Researcher: The target is an NlpC/P60 family protein from Bradyrhizobium erythrophlei.

Target sequence: MRKTVCTVTLLLLASPQAQAHPHHHHRHQFLNAMASFNGDVQMDERIVSSRPSGCPHAFCGCEASLFRFGRIIPQLNLASNWRRFPHGAPAPGMAAVRSGHVMILQSQVARDIWYVHDGNSGGHVTREHPRSIAGYTIVDPGSASFALR

Starting minibinder: MSEAARERFLDRNFDRFRALLRANGLPSLSDKQVRVGLAMLFEEVNDDRAAKGLPPTDDPDIIFAYAFN

The two are predicted to dock like this:
């Protein structure tokens, strides 16, 4: 009598999806990415720092600038301003940008998963760790065609 | 959300996440891969919530729905 509840999935399909419209259907992207894990690549999470001196409280952009360029670039403290760099395919040294967040790609772990330098990654720390880049805009902050430096 | 809260979520929800991965065709991931995946899921959900102006969550029902529904 106990295992009568495999119907939750059907109810979700039948429910009006008004609010958090599952347009963010990362379930296929997320599970596919996990299926592609390569056990020999860097996956170890490590906390590498906290908020840098001179950075604002929301410091992901500031940390990304320090990591990528070796200095604070005040215009890039706002994560959305990273979108002004040329867009491109993911590669080491590129940035992944989303509303309110930016991180620097280091190495590919799986199809849509990268080991990243991730400022303000929860708990007000900078982590190096795997992250999904699904739903992020990928930009090239090293492009010569955008002379921000 | 604090680093301690994140670690508690991962510890408490590891076994359920592994069972869901197995039920969804991923039975052979190592403990490290499973934990990395759970951390990524937790962070992805909370990044999405922050973008929508919602508070962070550690509710596994909300978080797992993101990947398994």

Modeller: All structures and outcomes here are computed by a prediction model, not measured in an experiment.

Researcher: What does R6→T do, in the binder's first helix?

Modeller: Predicted affinity decreases. The arginine forms a salt bridge with target E45 and rests against target R127 despite their like charges. Threonine is short and neutral, so it probably cannot replace that bridge, though the variant's pose is too uncertain to tell. The starting design remains the template, the best design so far, on which each round builds.

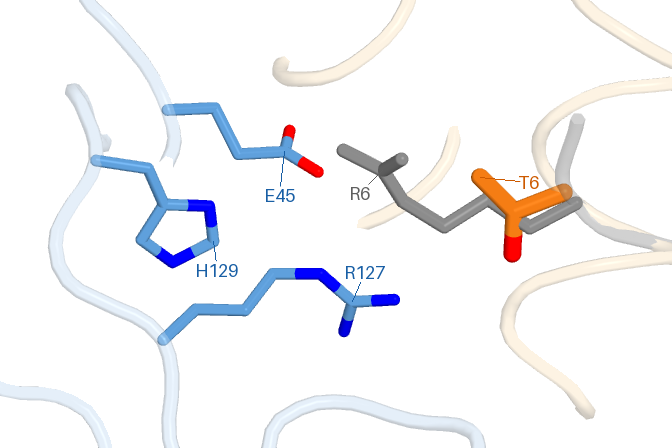
R6→T laid onto the earlier pose near target E45, R127 and H129, with the old side chain gray, the new one orange and target residues blue. Only one of the repeated predictions is pictured each time, with dashes for its possible hydrogen bonds; the text goes by what most predictions agree on, which may be fewer bonds.

Researcher: And K52→E, in the second helix?

Modeller: It scores about level with the template and is not kept. Neither residue has a lasting contact with the target, which may be why the charge reversal is tolerated.

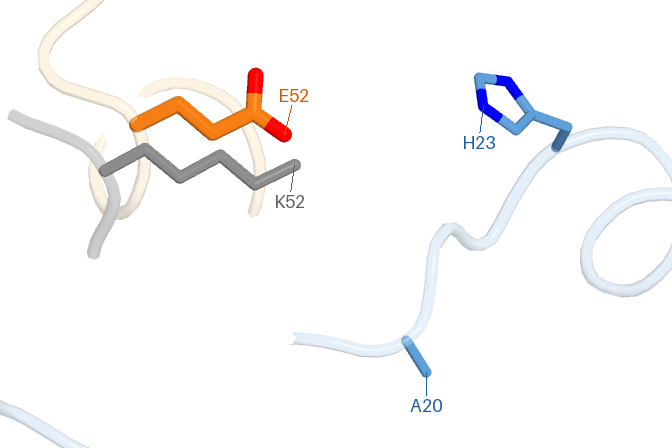
K52→E with target A20 and H23.

Researcher: What about E3→D, in the first helix?

Modeller: Predicted affinity is essentially unchanged, so E3 stays. The shorter aspartate keeps the salt bridge to target R127 but no longer reaches target I47, a contact that seems dispensable.

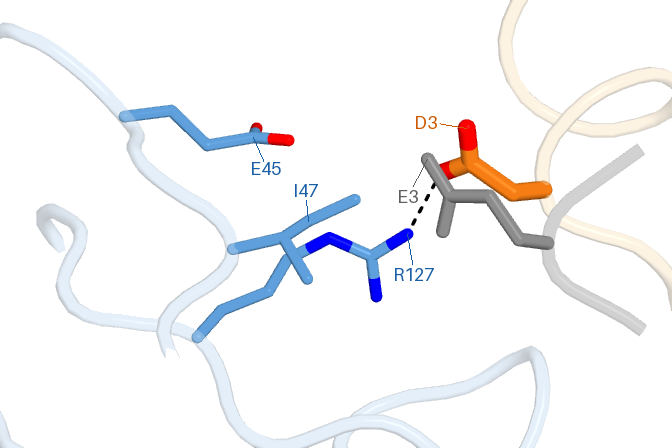
E3→D with target E45, I47 and R127.

Researcher: How does R6→H + G37→M + A67→L fare, with a replacement in each helix?

Modeller: It is far less likely to bind, by the model, and has no reliable pose. It gives up the arginine that pairs with target E45 and adds bulk at two small residues near target F30. Crowding is plausible, but the effects cannot be separated.

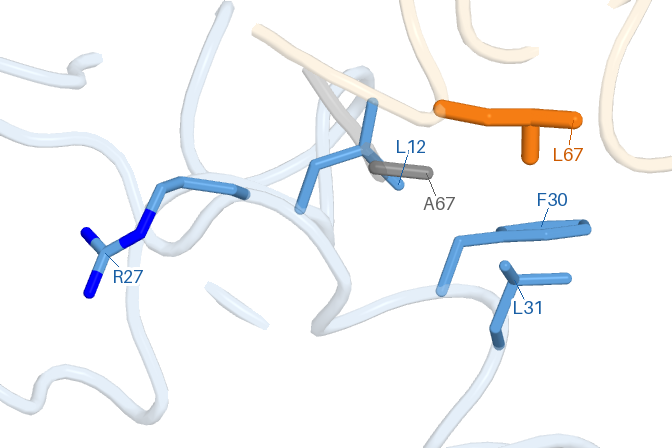
A67→L with target R27, F30 and L31.

Researcher: What happens with R6→E?

Modeller: It scores below the template. The bridge to target E45 disappears, and the glutamate only grazes target R127. As with threonine, the loss suggests that pairing with E45 matters more than relieving repulsion from R127.

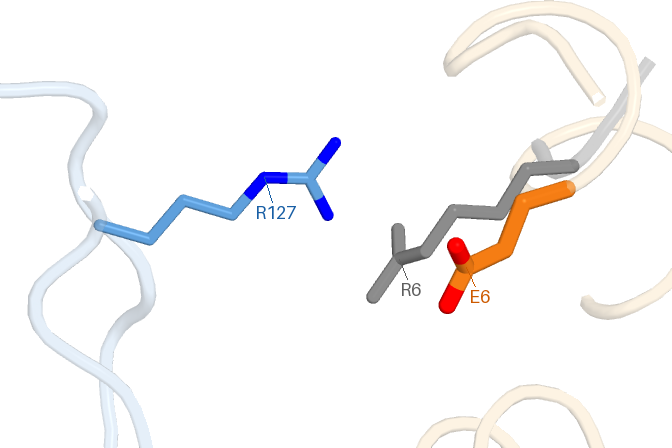
R6→E near target R127, with the old binder laid onto the new pose.

Researcher: And G37→F + M40→D, both in the second helix?

Modeller: Predicted affinity decreases sharply, and the model cannot place the binder with confidence. Binder M40 lies against target F30, F37, I113 and P130, a nonpolar patch that should suit a charged aspartate poorly. The new ring may also crowd that surface, so either replacement could be responsible.

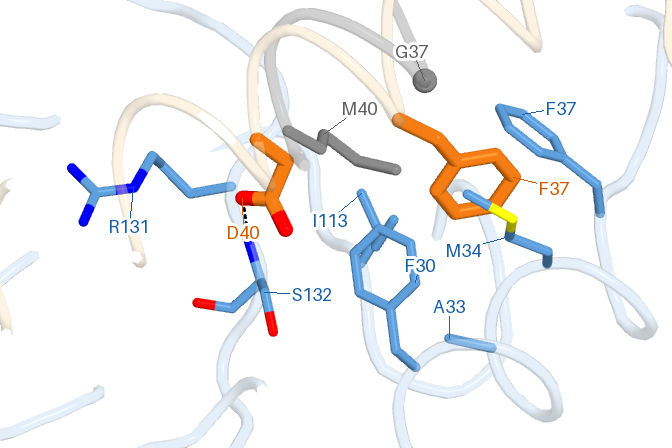
G37→F + M40→D with target F30, M34, F37 and I113.

Researcher: What does M1→Q + R6→H + F17→E give?

Modeller: A design that scores far below the template, with no trustworthy pose. Binder M1 hydrogen-bonds to target G123 through the backbone, which glutamine could also do. Likelier costs are losing the R6 bridge and putting a charge where binder F17 meets the nonpolar target F30 and M34.

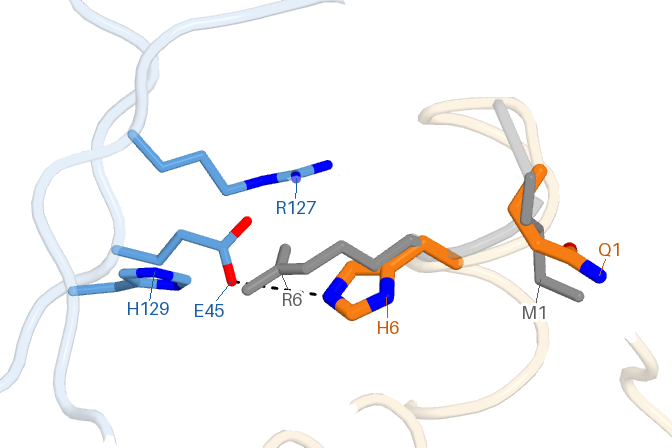
M1→Q and R6→H with target E45, R127 and H129.

Researcher: What about A67→G, in the third helix?

Modeller: Predicted affinity increases, and this becomes the template. The alanine's methyl group presses on target F30, whereas glycine only brushes target R27, F30 and L31. Elsewhere, binder E43 gains a hydrogen bond to target S121. Removing the methyl may let the binder settle more comfortably against this target helix.

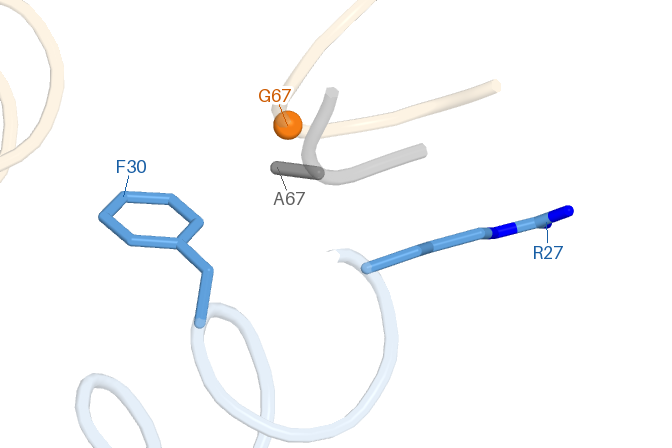
A67→G with target R27 and F30.

Researcher: How does M1→I + F17→W + N69→G do?

Modeller: By the model it is much less likely to bind. Isoleucine keeps the backbone bond to target G123. Tryptophan still meets target F30 but loses M34, and the terminal glycine gives up the backbone hydrogen bond to target R27. Either loss could contribute.

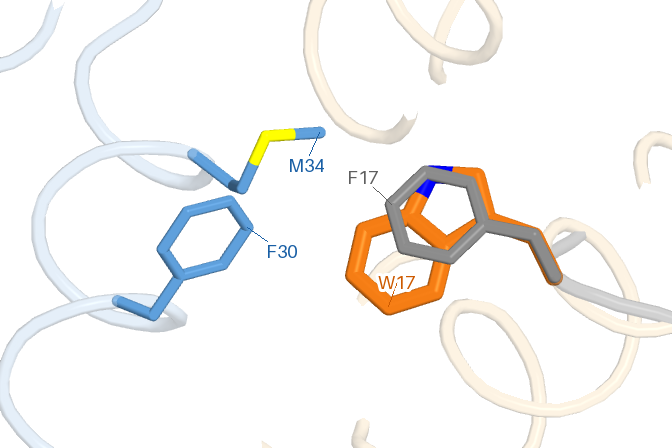
F17→W near target F30 and M34, with the old binder laid onto the new pose.

Researcher: And R6→V + Y66→A?

Modeller: There is a large decrease in predicted affinity. Valine has no stable target contact in place of the E45 bridge, and alanine lacks the ring that binder Y66 lays against target H26. New contacts from the second helix to target S132 and R98 apparently do not compensate.

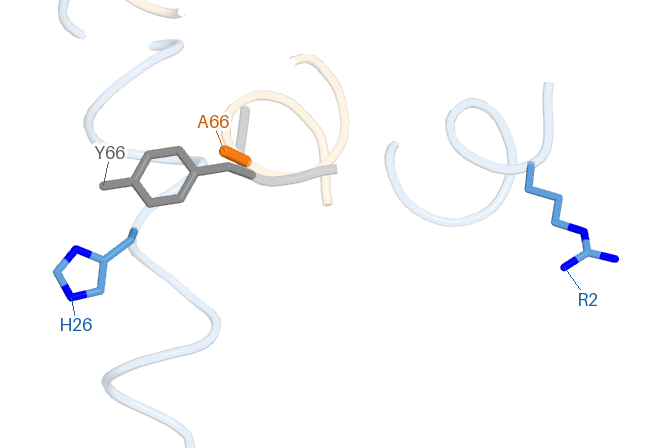
Y66→A with target R2 and H26.

Researcher: What does G37→F do by itself?

Modeller: It scores far below the template. The glycine lies lightly over target F30, M34 and F37. The new ring contacts target M34, F37 and M43, but binder F17 loses target M34, and binder M1 and E3 lose contacts too. I infer that bulk here pushes the first helix out of place.

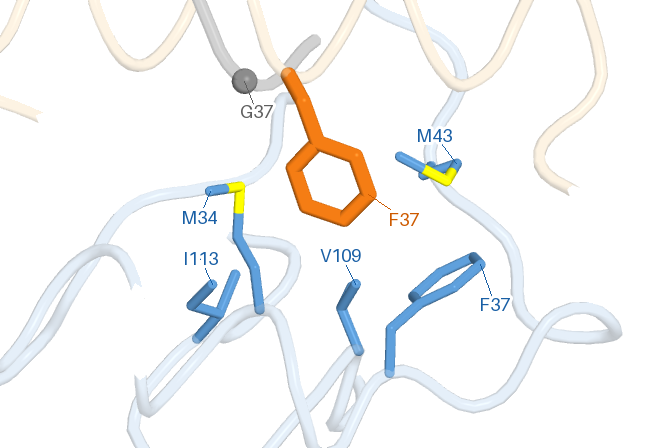
G37→F with target M34, F37 and M43.

Researcher: What about N69→D, at the binder's C-terminus?

Modeller: This variant is less likely to bind, by the model. An acid near target R27 might look attractive, but the aspartate hardly reaches it and the backbone hydrogen bond is lost. So is the bond between binder E43 and target S121.

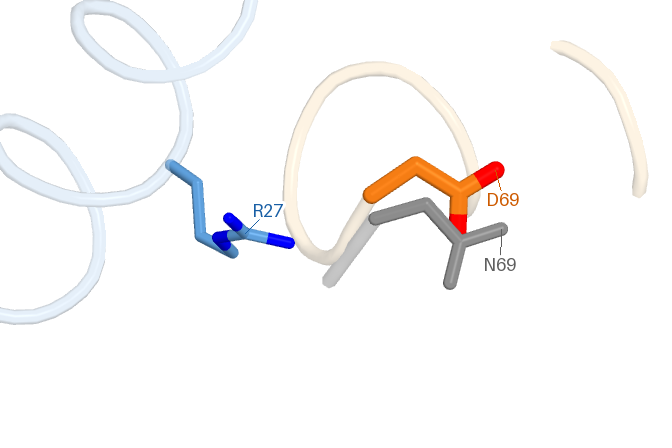
N69→D with target R27.

Researcher: And E3→A + N24→S, both in the first helix?

Modeller: Predicted affinity holds steady, and the template stays. Alanine gives up the bridge to target R127 and the contact with I47, while serine still touches target L31 as asparagine does. The E3 bridge therefore looks less important than the R6 one.

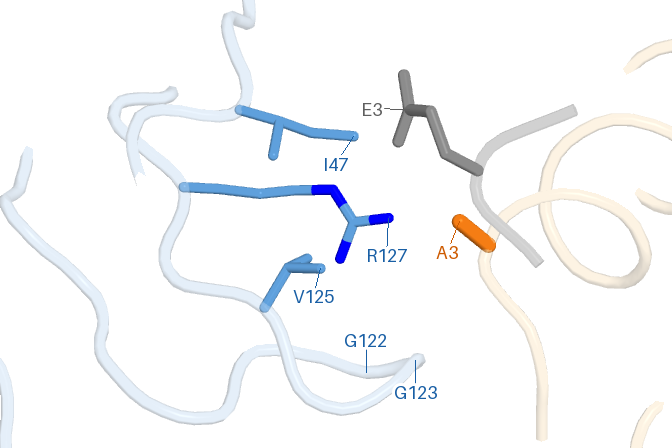
E3→A with target I47, G123 and R127.

Researcher: How does Q33→E + M40→V + N69→D fare?

Modeller: It scores above the template, and all three replacements carry forward. Binder E33 keeps the glutamine's contacts with target F37 and M43. Valine retains target I113 and P130 and trades F37 for S132. Nearby, binder E44 gains a hydrogen bond to target S132, and binder D47 a salt bridge to target R98. D69 again loses the backbone bond to target R27. Since it is unfavorable alone, the gain probably involves the other two, perhaps through a closer fit of the second helix.

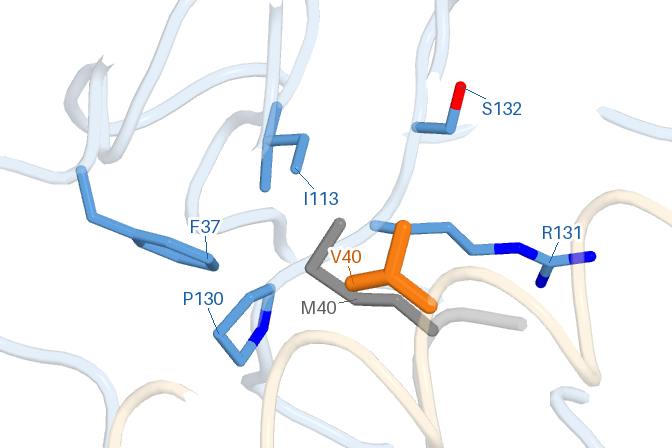
M40→V with target F37, I113, P130 and S132.

Researcher: What happens with E3→I + V36→F + G37→W?

Modeller: Predicted affinity decreases. Isoleucine swaps the bridge to target R127 for nonpolar contact, phenylalanine reaches target V41 and Q42, and tryptophan spreads over target F30, M34, F37 and I113. Yet binder F17 loses target M34 and binder N24 loses target L31. That echoes G37→F and suggests crowding, though no replacement is isolated here.

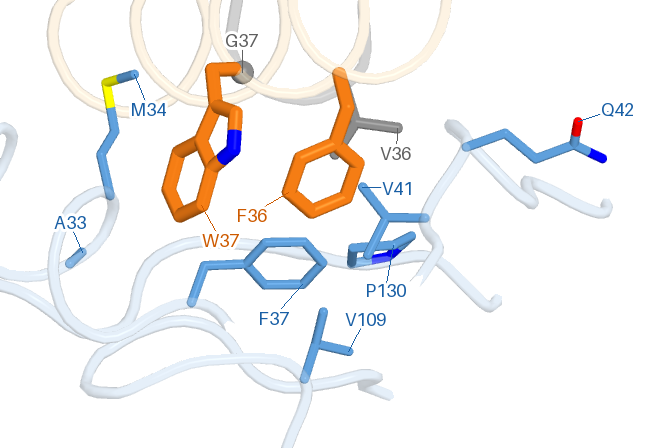
V36→F and G37→W with target M34, F37, V41, Q42 and P130.

Researcher: And V40→I + G67→A?

Modeller: The pair scores below the template. Isoleucine reaches target F37, but both it and binder E44 lose target S132. Alanine again presses on target F30, and neighboring binder F68 loses a backbone hydrogen bond to target R27. Each adds just one carbon, and either may disturb the fit.

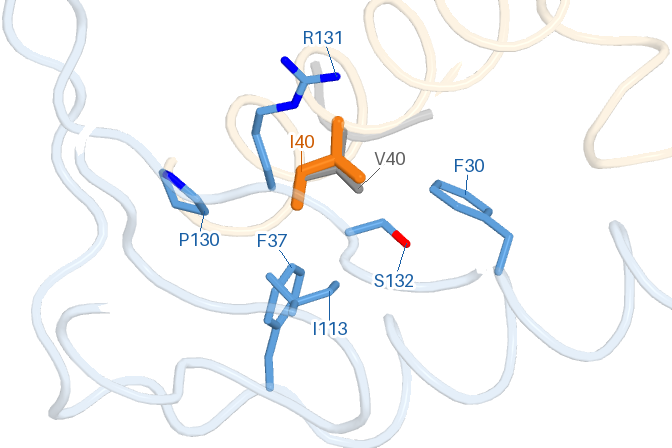
V40→I with target F37, I113, P130 and S132.

Researcher: What about E43→D + Y66→F + G67→A?

Modeller: It is about as likely to bind as the template, by the model, and is not adopted. Aspartate falls short of the salt bridge to target R131. Phenylalanine keeps the ring contact with target H26, suggesting that the hydroxyl is optional, and alanine meets target F30. The contacts do not explain why losing the bridge and restoring the methyl bring no net cost.

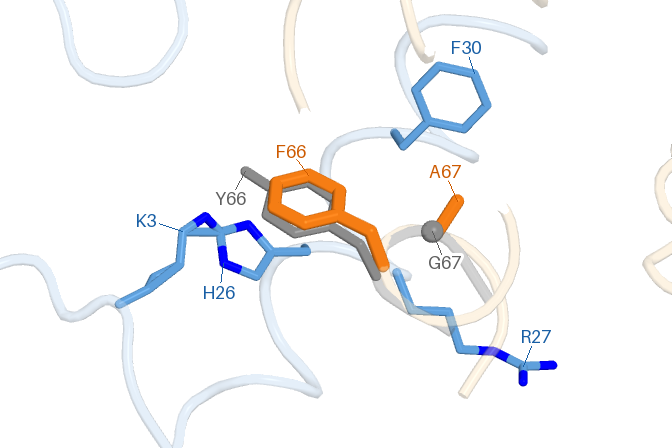
Y66→F and G67→A with target H26, R27 and F30.

Researcher: What does V40→L do?

Modeller: Predicted affinity decreases steeply. Leucine keeps target I113 and touches R131 but loses P130 and S132, and binder E44 loses its hold on target S132 as well. With isoleucine showing a similar pattern, the site appears to prefer compact valine to longer nonpolar side chains.

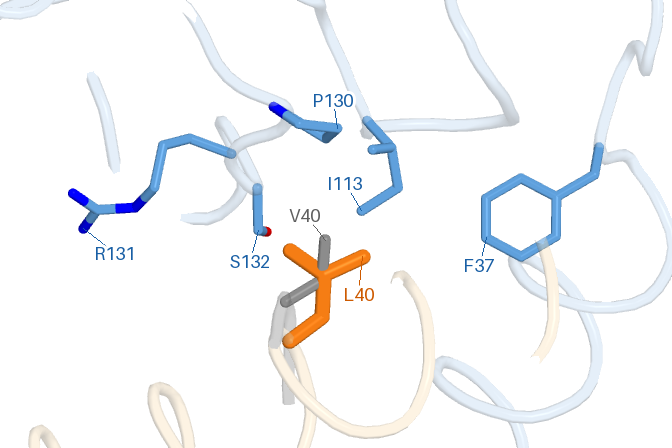
V40→L with target I113, P130, R131 and S132.

Researcher: And E7→Q + E44→M, in the first and second helices?

Modeller: This design is more likely to bind, by the model, and becomes the template. Glutamine removes a negative charge beside target E45. Methionine gives up the hydrogen bond to target S132 but stays against it and also reaches target F30. Less repulsion and more nonpolar contact are both plausible reasons, and the pair shares the credit.

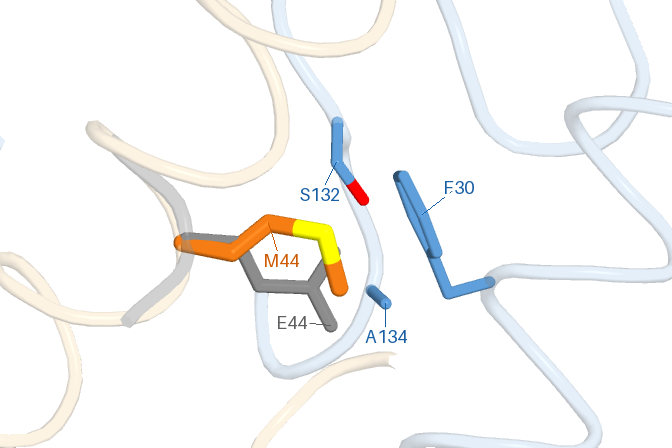
E44→M with target F30, S132 and A134.

Researcher: Which design is best overall?

Modeller: That one, carrying E7→Q + Q33→E + M40→V + E44→M + A67→G + N69→D. It scores far above the start, with a confidently predicted interface.

Final sequence: MSEAARQRFLDRNFDRFRALLRANGLPSLSDKEVRVGLAVLFEMVNDDRAAKGLPPTDDPDIIFAYGFD

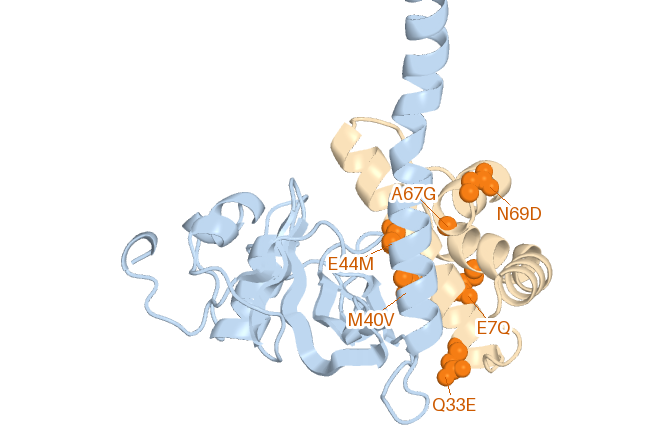
The whole final complex, with the target pale blue, the binder pale orange and side chains that differ from the start as orange spheres.

Researcher: So what does this target want from a binder?

Modeller: The predictions favor a close-fitting nonpolar center. Binder F17, L21, L26, L41, M44 and F68 cover the target helix bearing F30, L31, M34 and A35, while binder V36 and V40 sit against target P130 and its surroundings. Position 37 does best as glycine, 40 as valine, and 67 leans toward glycine. An aromatic ring at 66 seems to suit target H26.

Around that center, they favor arginine at binder position 6 for target E45, and possibly a neutral residue at 7. Binder K32 pairs with target D44, and binder E43, D47 and D48 with target R131 or R98, though these bridges are not tested singly. Binder positions 3, 24 and 52 tolerate the modest range tried.

The predictions argue against replacing binder R6, adding bulk at 37 or lengthening V40, and less directly against charges at 17 or 40. A larger side chain can add contacts of its own while costing the rest of the binder its fit.